Student: The target is the bacterial cell division protein SepF: MSFSHSDGWHDVIVMTPQRFEEGLEAVLAVRDQRTVLLNLSRMDPDQAQRTADFVSGGVHALDGHQQRVGENVLLFAPASIRLDWLSRADQSPDPDTGHP

The starting antibody Fv, numbered sequentially along each chain, is: VH: QVQLQQSGAEVKKPGSSVKVSCKASGGTSSKYIISWVRQAPGQGLEWMGGIIPVLGITNYAQKFQGRVTITADESTSTAYMELSSLRSEDTAVYYCAQFSFRLQALAYWGKGTLVTVSS VL: SYVLTQPPSASGTPGQRVAISCSGSNSKKKIPGVHWYQQLPGAAPKLLIYSNSKRPSGVPDRFSGSNSGTSASLAISRLQSEDEADYYCAAHASGFWSAVFGGGTKVTVL

Computed backbone of the complex, before any changes:
Amino acid sequence: MSFSHSDGWHDVIVMTPQRFEEGLEAVLAVRDQRTVLLNLSRMDPDQAQRTADFVSGGVHALDGHQQRVGENVLLFAPASIRLDWLSRADQSPDPDTGHP
Amino acid sequence: QVQLQQSGAEVKKPGSSVKVSCKASGGTSSKYIISWVRQAPGQGLEWMGGIIPVLGITNYAQKFQGRVTITADESTSTAYMELSSLRSEDTAVYYCAQFSFRLQALAYWGKGTLVTVSS
Amino acid sequence: SYVLTQPPSASGTPGQRVAISCSGSNSKKKIPGVHWYQQLPGAAPKLLIYSNSKRPSGVPDRFSGSNSGTSASLAISRLQSEDEADYYCAAHASGFWSAVFGGGTKVTVL
Repeated sequence: MSFSHSDGWHDVIVMTPQRFEEGLEAVLAVRDQRTVLLNLSRMDPDQAQRTADFVSGGVHALDGHQQRVGENVLLFAPASIRLDWLSRADQSPDPDTGHP
Repeated sequence: QVQLQQSGAEVKKPGSSVKVSCKASGGTSSKYIISWVRQAPGQGLEWMGGIIPVLGITNYAQKFQGRVTITADESTSTAYMELSSLRSEDTAVYYCAQFSFRLQALAYWGKGTLVTVSS
Repeated sequence: SYVLTQPPSASGTPGQRVAISCSGSNSKKKIPGVHWYQQLPGAAPKLLIYSNSKRPSGVPDRFSGSNSGTSASLAISRLQSEDEADYYCAAHASGFWSAVFGGGTKVTVL
């Protein structure tokens, strides 16, 4: 189901590509200020990795954010969106910065 | 079939800049990637950088970062590569090549543009 | 960062088989999908093999490719005089739209 008038809304798009070229649509969605949940489970492993690499490279060039959220599932967000992983923004990350 | 038409050969002095064009025709879509690859005389192929015009995203090889600028004009289906602060070592044939999403490779190549840098 | 290494030359007589290797700078890492280009004298590179082993339309089946994970190979069977050219392996780096080329292998038909 698609929105009939999503202009001006912040969308989260769920994509389940079957072909590598659909990765470009994921990068375009992030450029258009949409968050993308990319489910690569429908692709063979080599094609999934190639698609993930392409989208990651494109989103990085847009200063976007990415997070692996499952074995074959990645989340990509525009620079304007902050991602928190089960933590409040004022909490420090894992105390790794204090570890030697 | 995609055809890539490059601008003509150029002779440049050290310290100047060169701008090479690459016009795509024949079934071109707005969703394409153009790369620039050079080849010095008697040497191998060297990737310089590329652009995804619909996104305005560029990526440059580290060796050329700061000296190369790649742009595109979607209205004319033309990409440009500008290399500044030219040195004699920049004498090479400069190719544009288009990435094929179906083949996942640089599948379509221009004929190359010879740039000669000499005093 | 990532380097692809090829032998500088290879040779064979007509009818024979010639193989060209392509190995990554780290023998423990899998090479991403490998492409091969043929460059005839004075010509632009032409895509010969893509994604390790696939042939574009118009490339004869005597050209074949393989990838064992850490090393890739191009084989030319039934070698012909017109196969005398430079051959380059390539792989994608950083997001699949950048490329790294091997140093090239000059194939001579004796």

Tutor: All structures and binding effects here are predictions, with no binder made or tested.

Student: What comes of mutating heavy leucine 55 to tyrosine, heavy phenylalanine 101 to tyrosine and light glycine 33 to proline?

Tutor: The variant ranks far worse than the start. Heavy Tyr55 gives up target Val27 for Leu24, and heavy Tyr101 loses target Leu24 and Phe54. Light Pro33 rests against target Arg50, but the pose shifts, pulling heavy Val54 off target Leu28 and heavy Ile57 off Ala61 and Leu62. The lost hydrophobic contacts probably explain the drop.

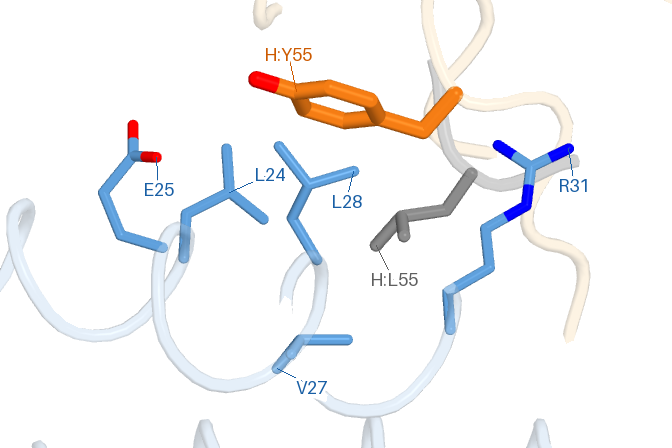
Heavy leucine 55 to tyrosine, with the old side chain gray, the new one orange, and target Leu24, Val27, Leu28 and Arg31 blue. Dashes in these pictures mark polar contacts in a single prediction; the description keeps to bonds found in a majority of the models.

Student: And heavy leucine 55 to isoleucine, heavy phenylalanine 99 to leucine and light phenylalanine 96 to tyrosine?

Tutor: Predicted binding is reduced. Heavy Ile55 keeps leucine's contacts and adds target Leu24. However, heavy Leu99 no longer reaches target Phe20, and light Tyr96 loses target Phe54. Either lost ring pairing could be responsible.

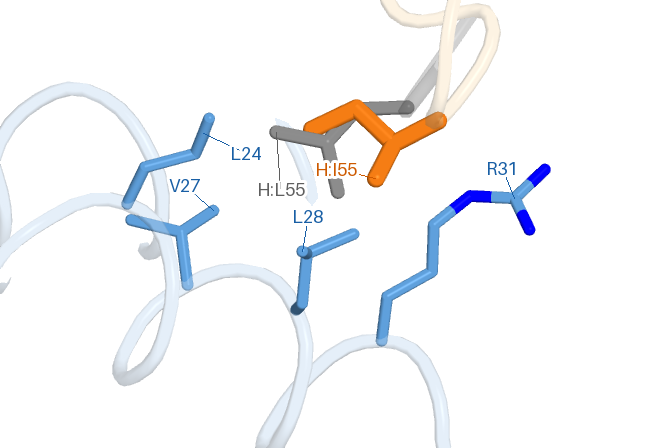
Heavy leucine 55 to isoleucine, beside target Leu24, Val27, Leu28 and Arg31.

Student: What about heavy valine 54 to tyrosine with light glycine 95 to tryptophan?

Tutor: This pair is predicted to bind much more weakly. Heavy Tyr54 keeps target Leu28 and adds Leu24 and a backbone hydrogen bond with target Arg31. Light Trp95 lies against target Ser56, Gly57 and His60, where glycine only grazed the surface. These added contacts leave the loss unexplained.

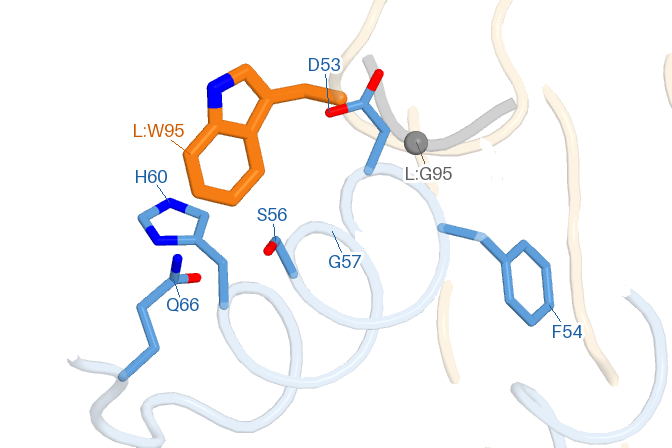
Light glycine 95 to tryptophan, near target Phe54, Ser56, Gly57 and His60.

Student: How do heavy lysine 31 to leucine and heavy leucine 55 to arginine fare?

Tutor: They rank far worse, and the antibody cannot be placed reliably. Heavy Lys31 makes a salt bridge with target Glu25, which leucine cannot form. Heavy Arg55 would bring charge to target Val27 and Leu28, beside the target's own positive Arg31. Both are plausible costs.

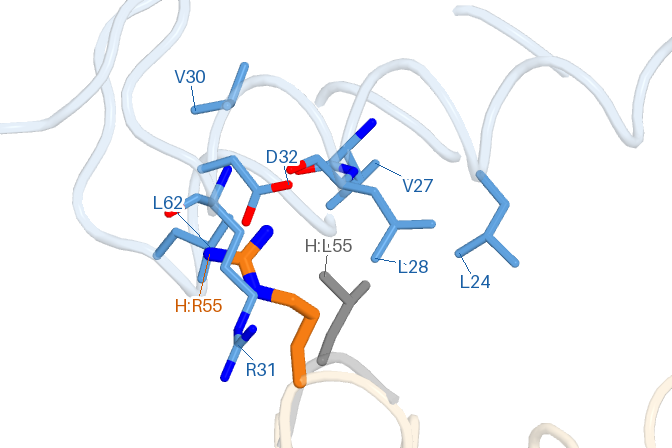
Heavy leucine 55 to arginine, overlaid on the earlier pose near target Val27, Leu28 and Arg31.

Student: Suppose heavy lysine 31 goes to arginine and light glycine 95 to lysine?

Tutor: The modelled interface improves, making this the running best. Heavy Arg31 retains target Leu24 and the Glu25 salt bridge, though not Leu28, while light Lys95 only skims the target. Light His92 gains target Arg50 and light Phe96 gains Gly58, as heavy Gln104 loses its hydrogen bond to Arg50. The benefit may come from this resettling, but neither mutation is isolated.

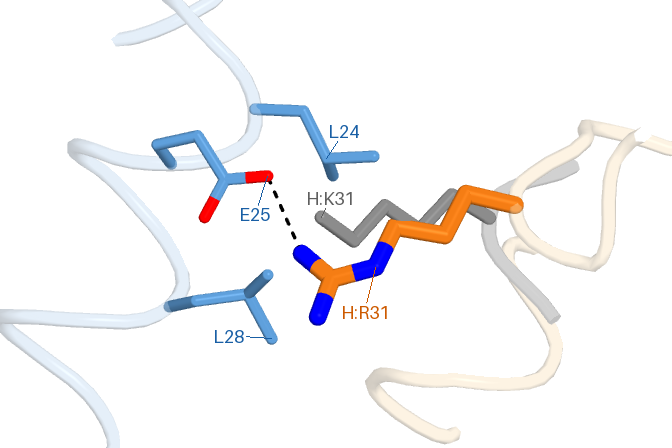
Heavy lysine 31 to arginine, with target Leu24, Glu25 and Leu28.

Student: From there, what of heavy leucine 55 to isoleucine with light histidine 92 to tryptophan?

Tutor: Predicted binding is essentially unchanged, so the running best stays. Heavy Ile55 meets target Val27, Leu28 and Arg31 as leucine does. Light Trp92 loses histidine's hydrogen bond and close fit with target Arg50, but heavy Gln104 regains its bond there, perhaps compensating.

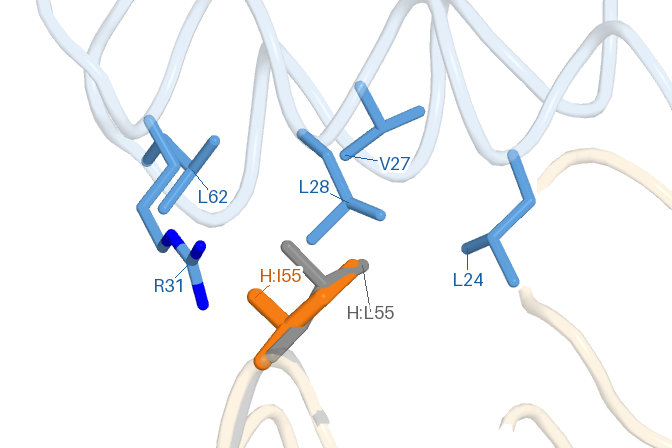
Heavy leucine 55 to isoleucine, among target Val27, Leu28 and Arg31.

Student: And light proline 32 to lysine with light alanine 93 to glycine?

Tutor: This variant ranks better and becomes the running best. Light Pro32 has no lasting contact, whereas Lys32 forms a salt bridge with target Asp46. Light position 93 stays clear of the target, and heavy Ile33 loses target Phe54. The new charge pair is the likeliest benefit, though glycine could also affect its loop.

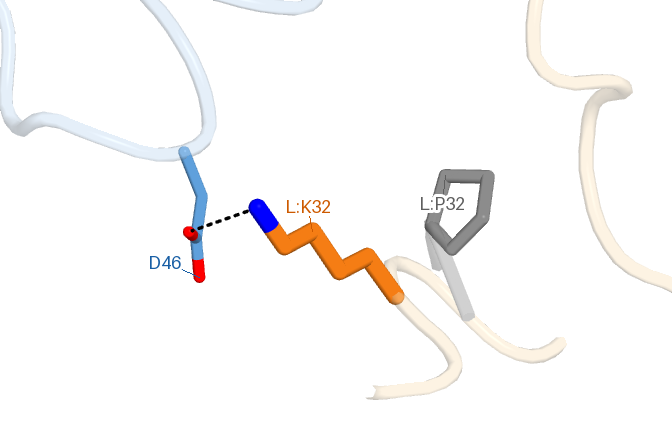
Light proline 32 to lysine, next to target Asp46.

Student: What happens with heavy glutamine 104 to arginine and light phenylalanine 96 to serine?

Tutor: The modelled interface deteriorates sharply, leaving no dependable pose. In the running best, heavy Gln104 touches target Phe20 and hydrogen-bonds to Gln47, while light Phe96 covers target Phe54, Gly57 and Gly58. Serine probably leaves that patch bare, and arginine may be repelled by nearby target Arg50.

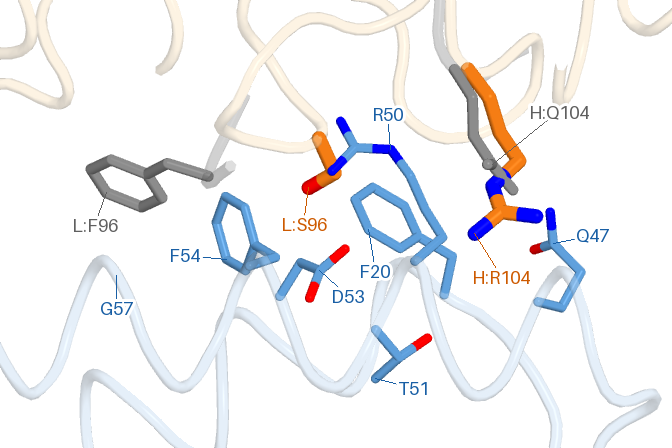
Light phenylalanine 96 to serine and heavy glutamine 104 to arginine, overlaid on the earlier pose near target Phe20, Gln47, Arg50 and Phe54.

Student: How about heavy phenylalanine 99 to isoleucine, heavy phenylalanine 101 to tyrosine and light lysine 32 to phenylalanine?

Tutor: Together they are predicted to bind more weakly. Heavy Tyr101 preserves the contacts with target Phe20, Glu21, Leu24 and Phe54. Heavy Ile99, though, loses target Phe20, and light Phe32 touches target Asp46 without a salt bridge. Those two losses are the natural suspects.

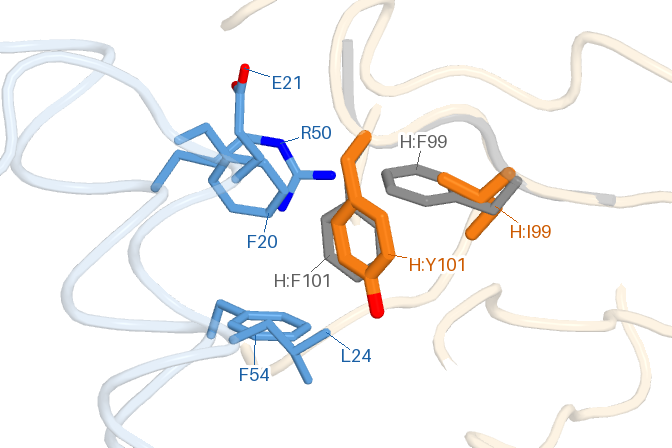
Heavy phenylalanine 101 to tyrosine and phenylalanine 99 to isoleucine, with target Phe20, Glu21, Leu24 and Phe54.

Student: And in the light chain, lysine 28 to asparagine, glycine 33 to aspartate and tryptophan 97 to methionine?

Tutor: Predicted binding is improved, and all three enter the running best. Light position 28 makes no lasting contact either way, light Asp33 only brushes target Gln47, and light Met97 gives up tryptophan's contact with target Phe54. A more negative loop might suit nearby target Arg50, but the contacts do not explain the gain.

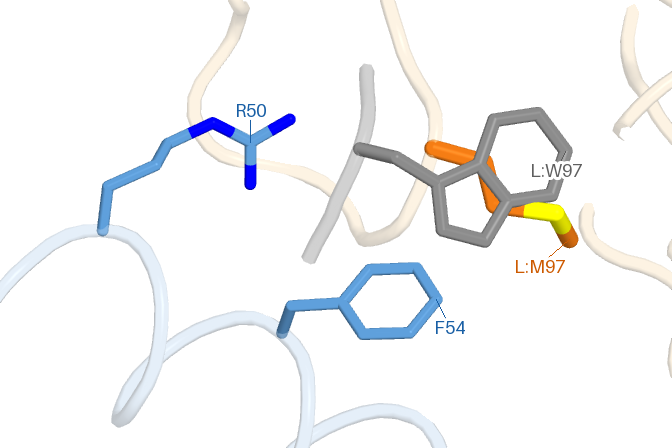
Light tryptophan 97 to methionine, near target Arg50 and Phe54.

Student: What follows from heavy phenylalanine 99 to leucine with light histidine 92 to proline?

Tutor: The variant ranks worse. Heavy Leu99 again loses target Phe20, and light Pro92 loses target Arg50. Light Asp33 gains a salt bridge with that arginine, apparently too little to compensate.

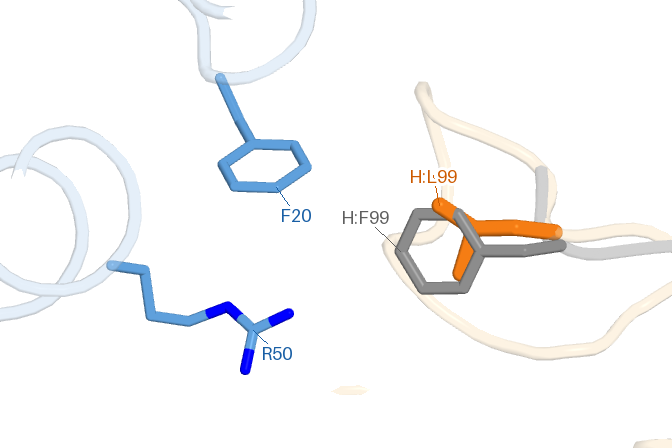
Heavy phenylalanine 99 to leucine, beside target Phe20 and Arg50.

Student: And light histidine 92 to proline with light phenylalanine 96 to leucine?

Tutor: The modelled interface deteriorates. Light Pro92 only grazes target Arg50, although heavy Gln104 and light Asp33 gain contacts there. Light Leu96 keeps target Phe54 and Gly57 but loses Gly58. A flat ring may cover these exposed glycines better, though proline could also distort the loop.

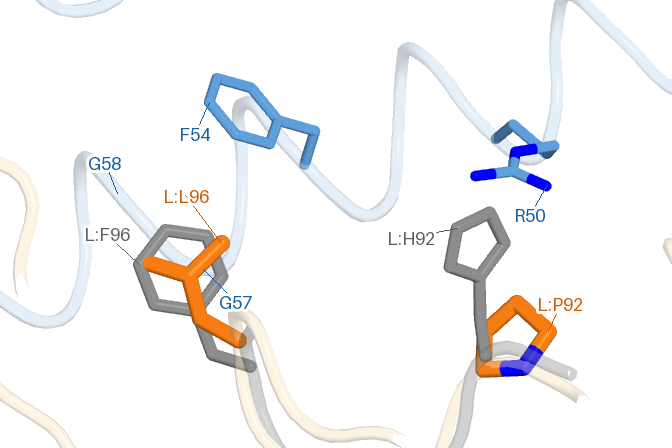
Light phenylalanine 96 to leucine and histidine 92 to proline, with target Arg50, Phe54, Gly57 and Gly58.

Student: What about heavy phenylalanine 99 to tryptophan, heavy phenylalanine 101 to isoleucine and light phenylalanine 96 to lysine?

Tutor: Predicted binding is greatly reduced, and the placement becomes uncertain. These phenylalanines together cover target Phe20, Leu24, Phe54 and the neighboring glycines. Reshaping two and putting a charge at the other probably disrupts the hydrophobic core.

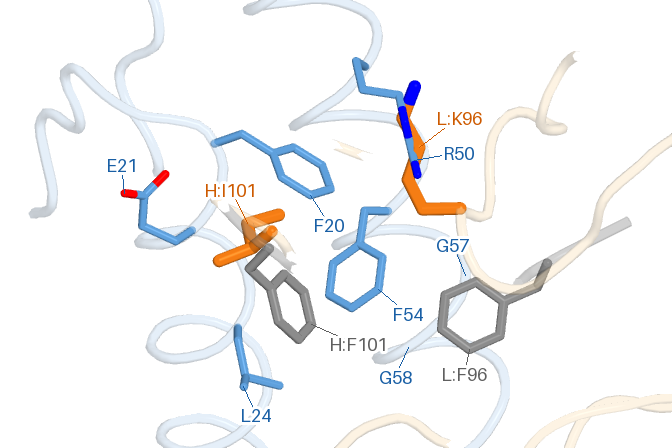
Heavy phenylalanine 101 to isoleucine and light phenylalanine 96 to lysine, overlaid on the earlier pose near target Phe20, Leu24, Phe54 and Gly58.

Student: How does heavy isoleucine 52 to methionine do with heavy phenylalanine 101 to tyrosine?

Tutor: It ranks far worse. Heavy Met52 trades target Phe54 for Leu24, and heavy Tyr101 loses target Phe20. Light Lys32 switches its salt bridge from target Asp46 to Asp53, light Phe96 gains Ala61, and heavy Ile57 loses Gly58. This suggests a poorer overall seating. Heavy Tyr101 keeps its contacts in an earlier variant, so its effect may depend on its neighbors.

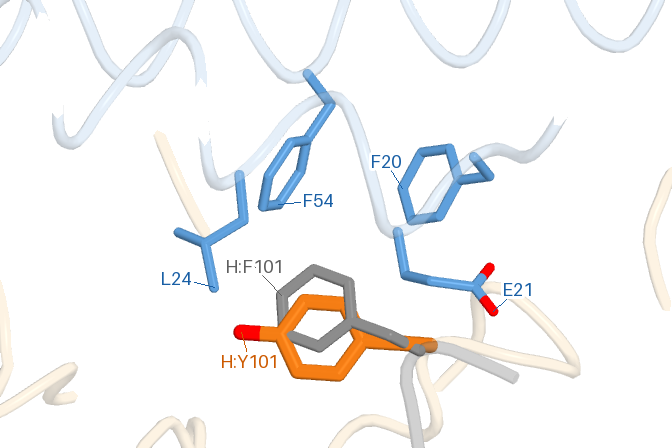
Heavy phenylalanine 101 to tyrosine, with target Phe20, Glu21, Leu24 and Phe54.

Student: And heavy isoleucine 52 to histidine, light aspartate 33 to leucine and light phenylalanine 96 to threonine?

Tutor: The variant is predicted to bind far more weakly, with no trustworthy pose. Heavy Ile52 and light Phe96 both contact target Phe54, which more polar replacements probably suit poorly. Light Leu33 also removes a negative charge near target Arg50.

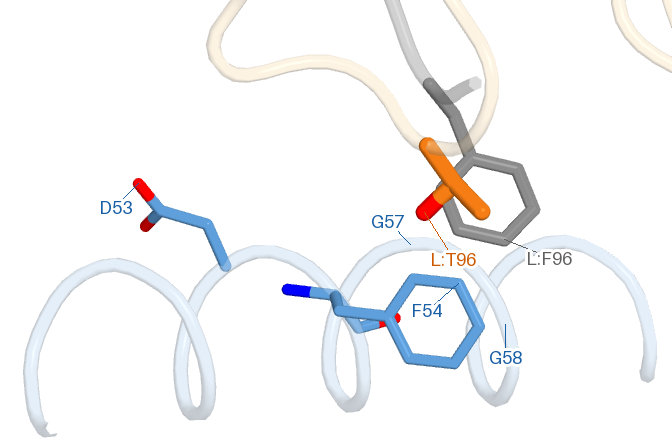
Light phenylalanine 96 to threonine, overlaid on the earlier pose near target Asp53, Phe54, Gly57 and Gly58.

Student: Which design is best overall?

Tutor: It is the one carrying heavy Arg31 and light Asn28, Lys32, Asp33, Gly93, Lys95 and Met97. It ranks far better than the start, with a confidently predicted interface: VH: QVQLQQSGAEVKKPGSSVKVSCKASGGTSSRYIISWVRQAPGQGLEWMGGIIPVLGITNYAQKFQGRVTITADESTSTAYMELSSLRSEDTAVYYCAQFSFRLQALAYWGKGTLVTVSS VL: SYVLTQPPSASGTPGQRVAISCSGSNSNKKIKDVHWYQQLPGAAPKLLIYSNSKRPSGVPDRFSGSNSGTSASLAISRLQSEDEADYYCAAHGSKFMSAVFGGGTKVTVL

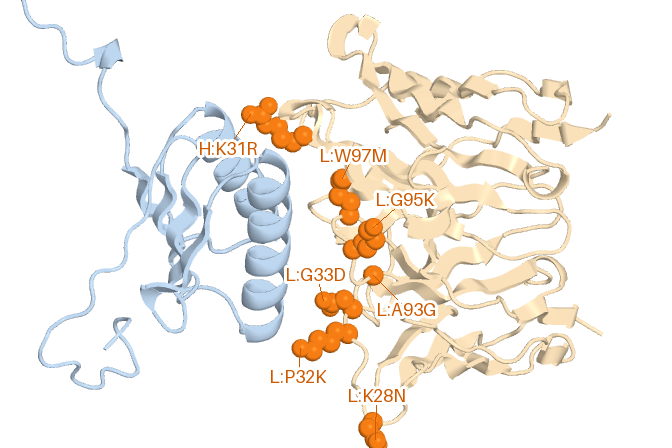
The final complex, with the target pale blue, the binder pale orange and side chains that differ from the start as orange spheres.

Student: So what does this target want from a binder?

Tutor: The predictions favor a hydrophobic core against its helices. Phenylalanines suit heavy 99 and 101 at target Phe20, and light 96 over target Phe54, Gly57 and Gly58. Aliphatic side chains suit heavy 52 at target Phe54, heavy 54 and 55 around Leu28, and heavy 57 at Gly58, Ala61 and Leu62.

At the rim, they favor positive charges at heavy 31 for target Glu25 and light 32 for target Asp46. Heavy Gln104 supplies a hydrogen bond to target Gln47, and light His92 lies against target Arg50.

They disfavor variants that replace the core phenylalanines, put charge or extra bulk into the aliphatic patch, or place proline at light 92. Since every variant combines mutations, these single-position preferences remain inferences.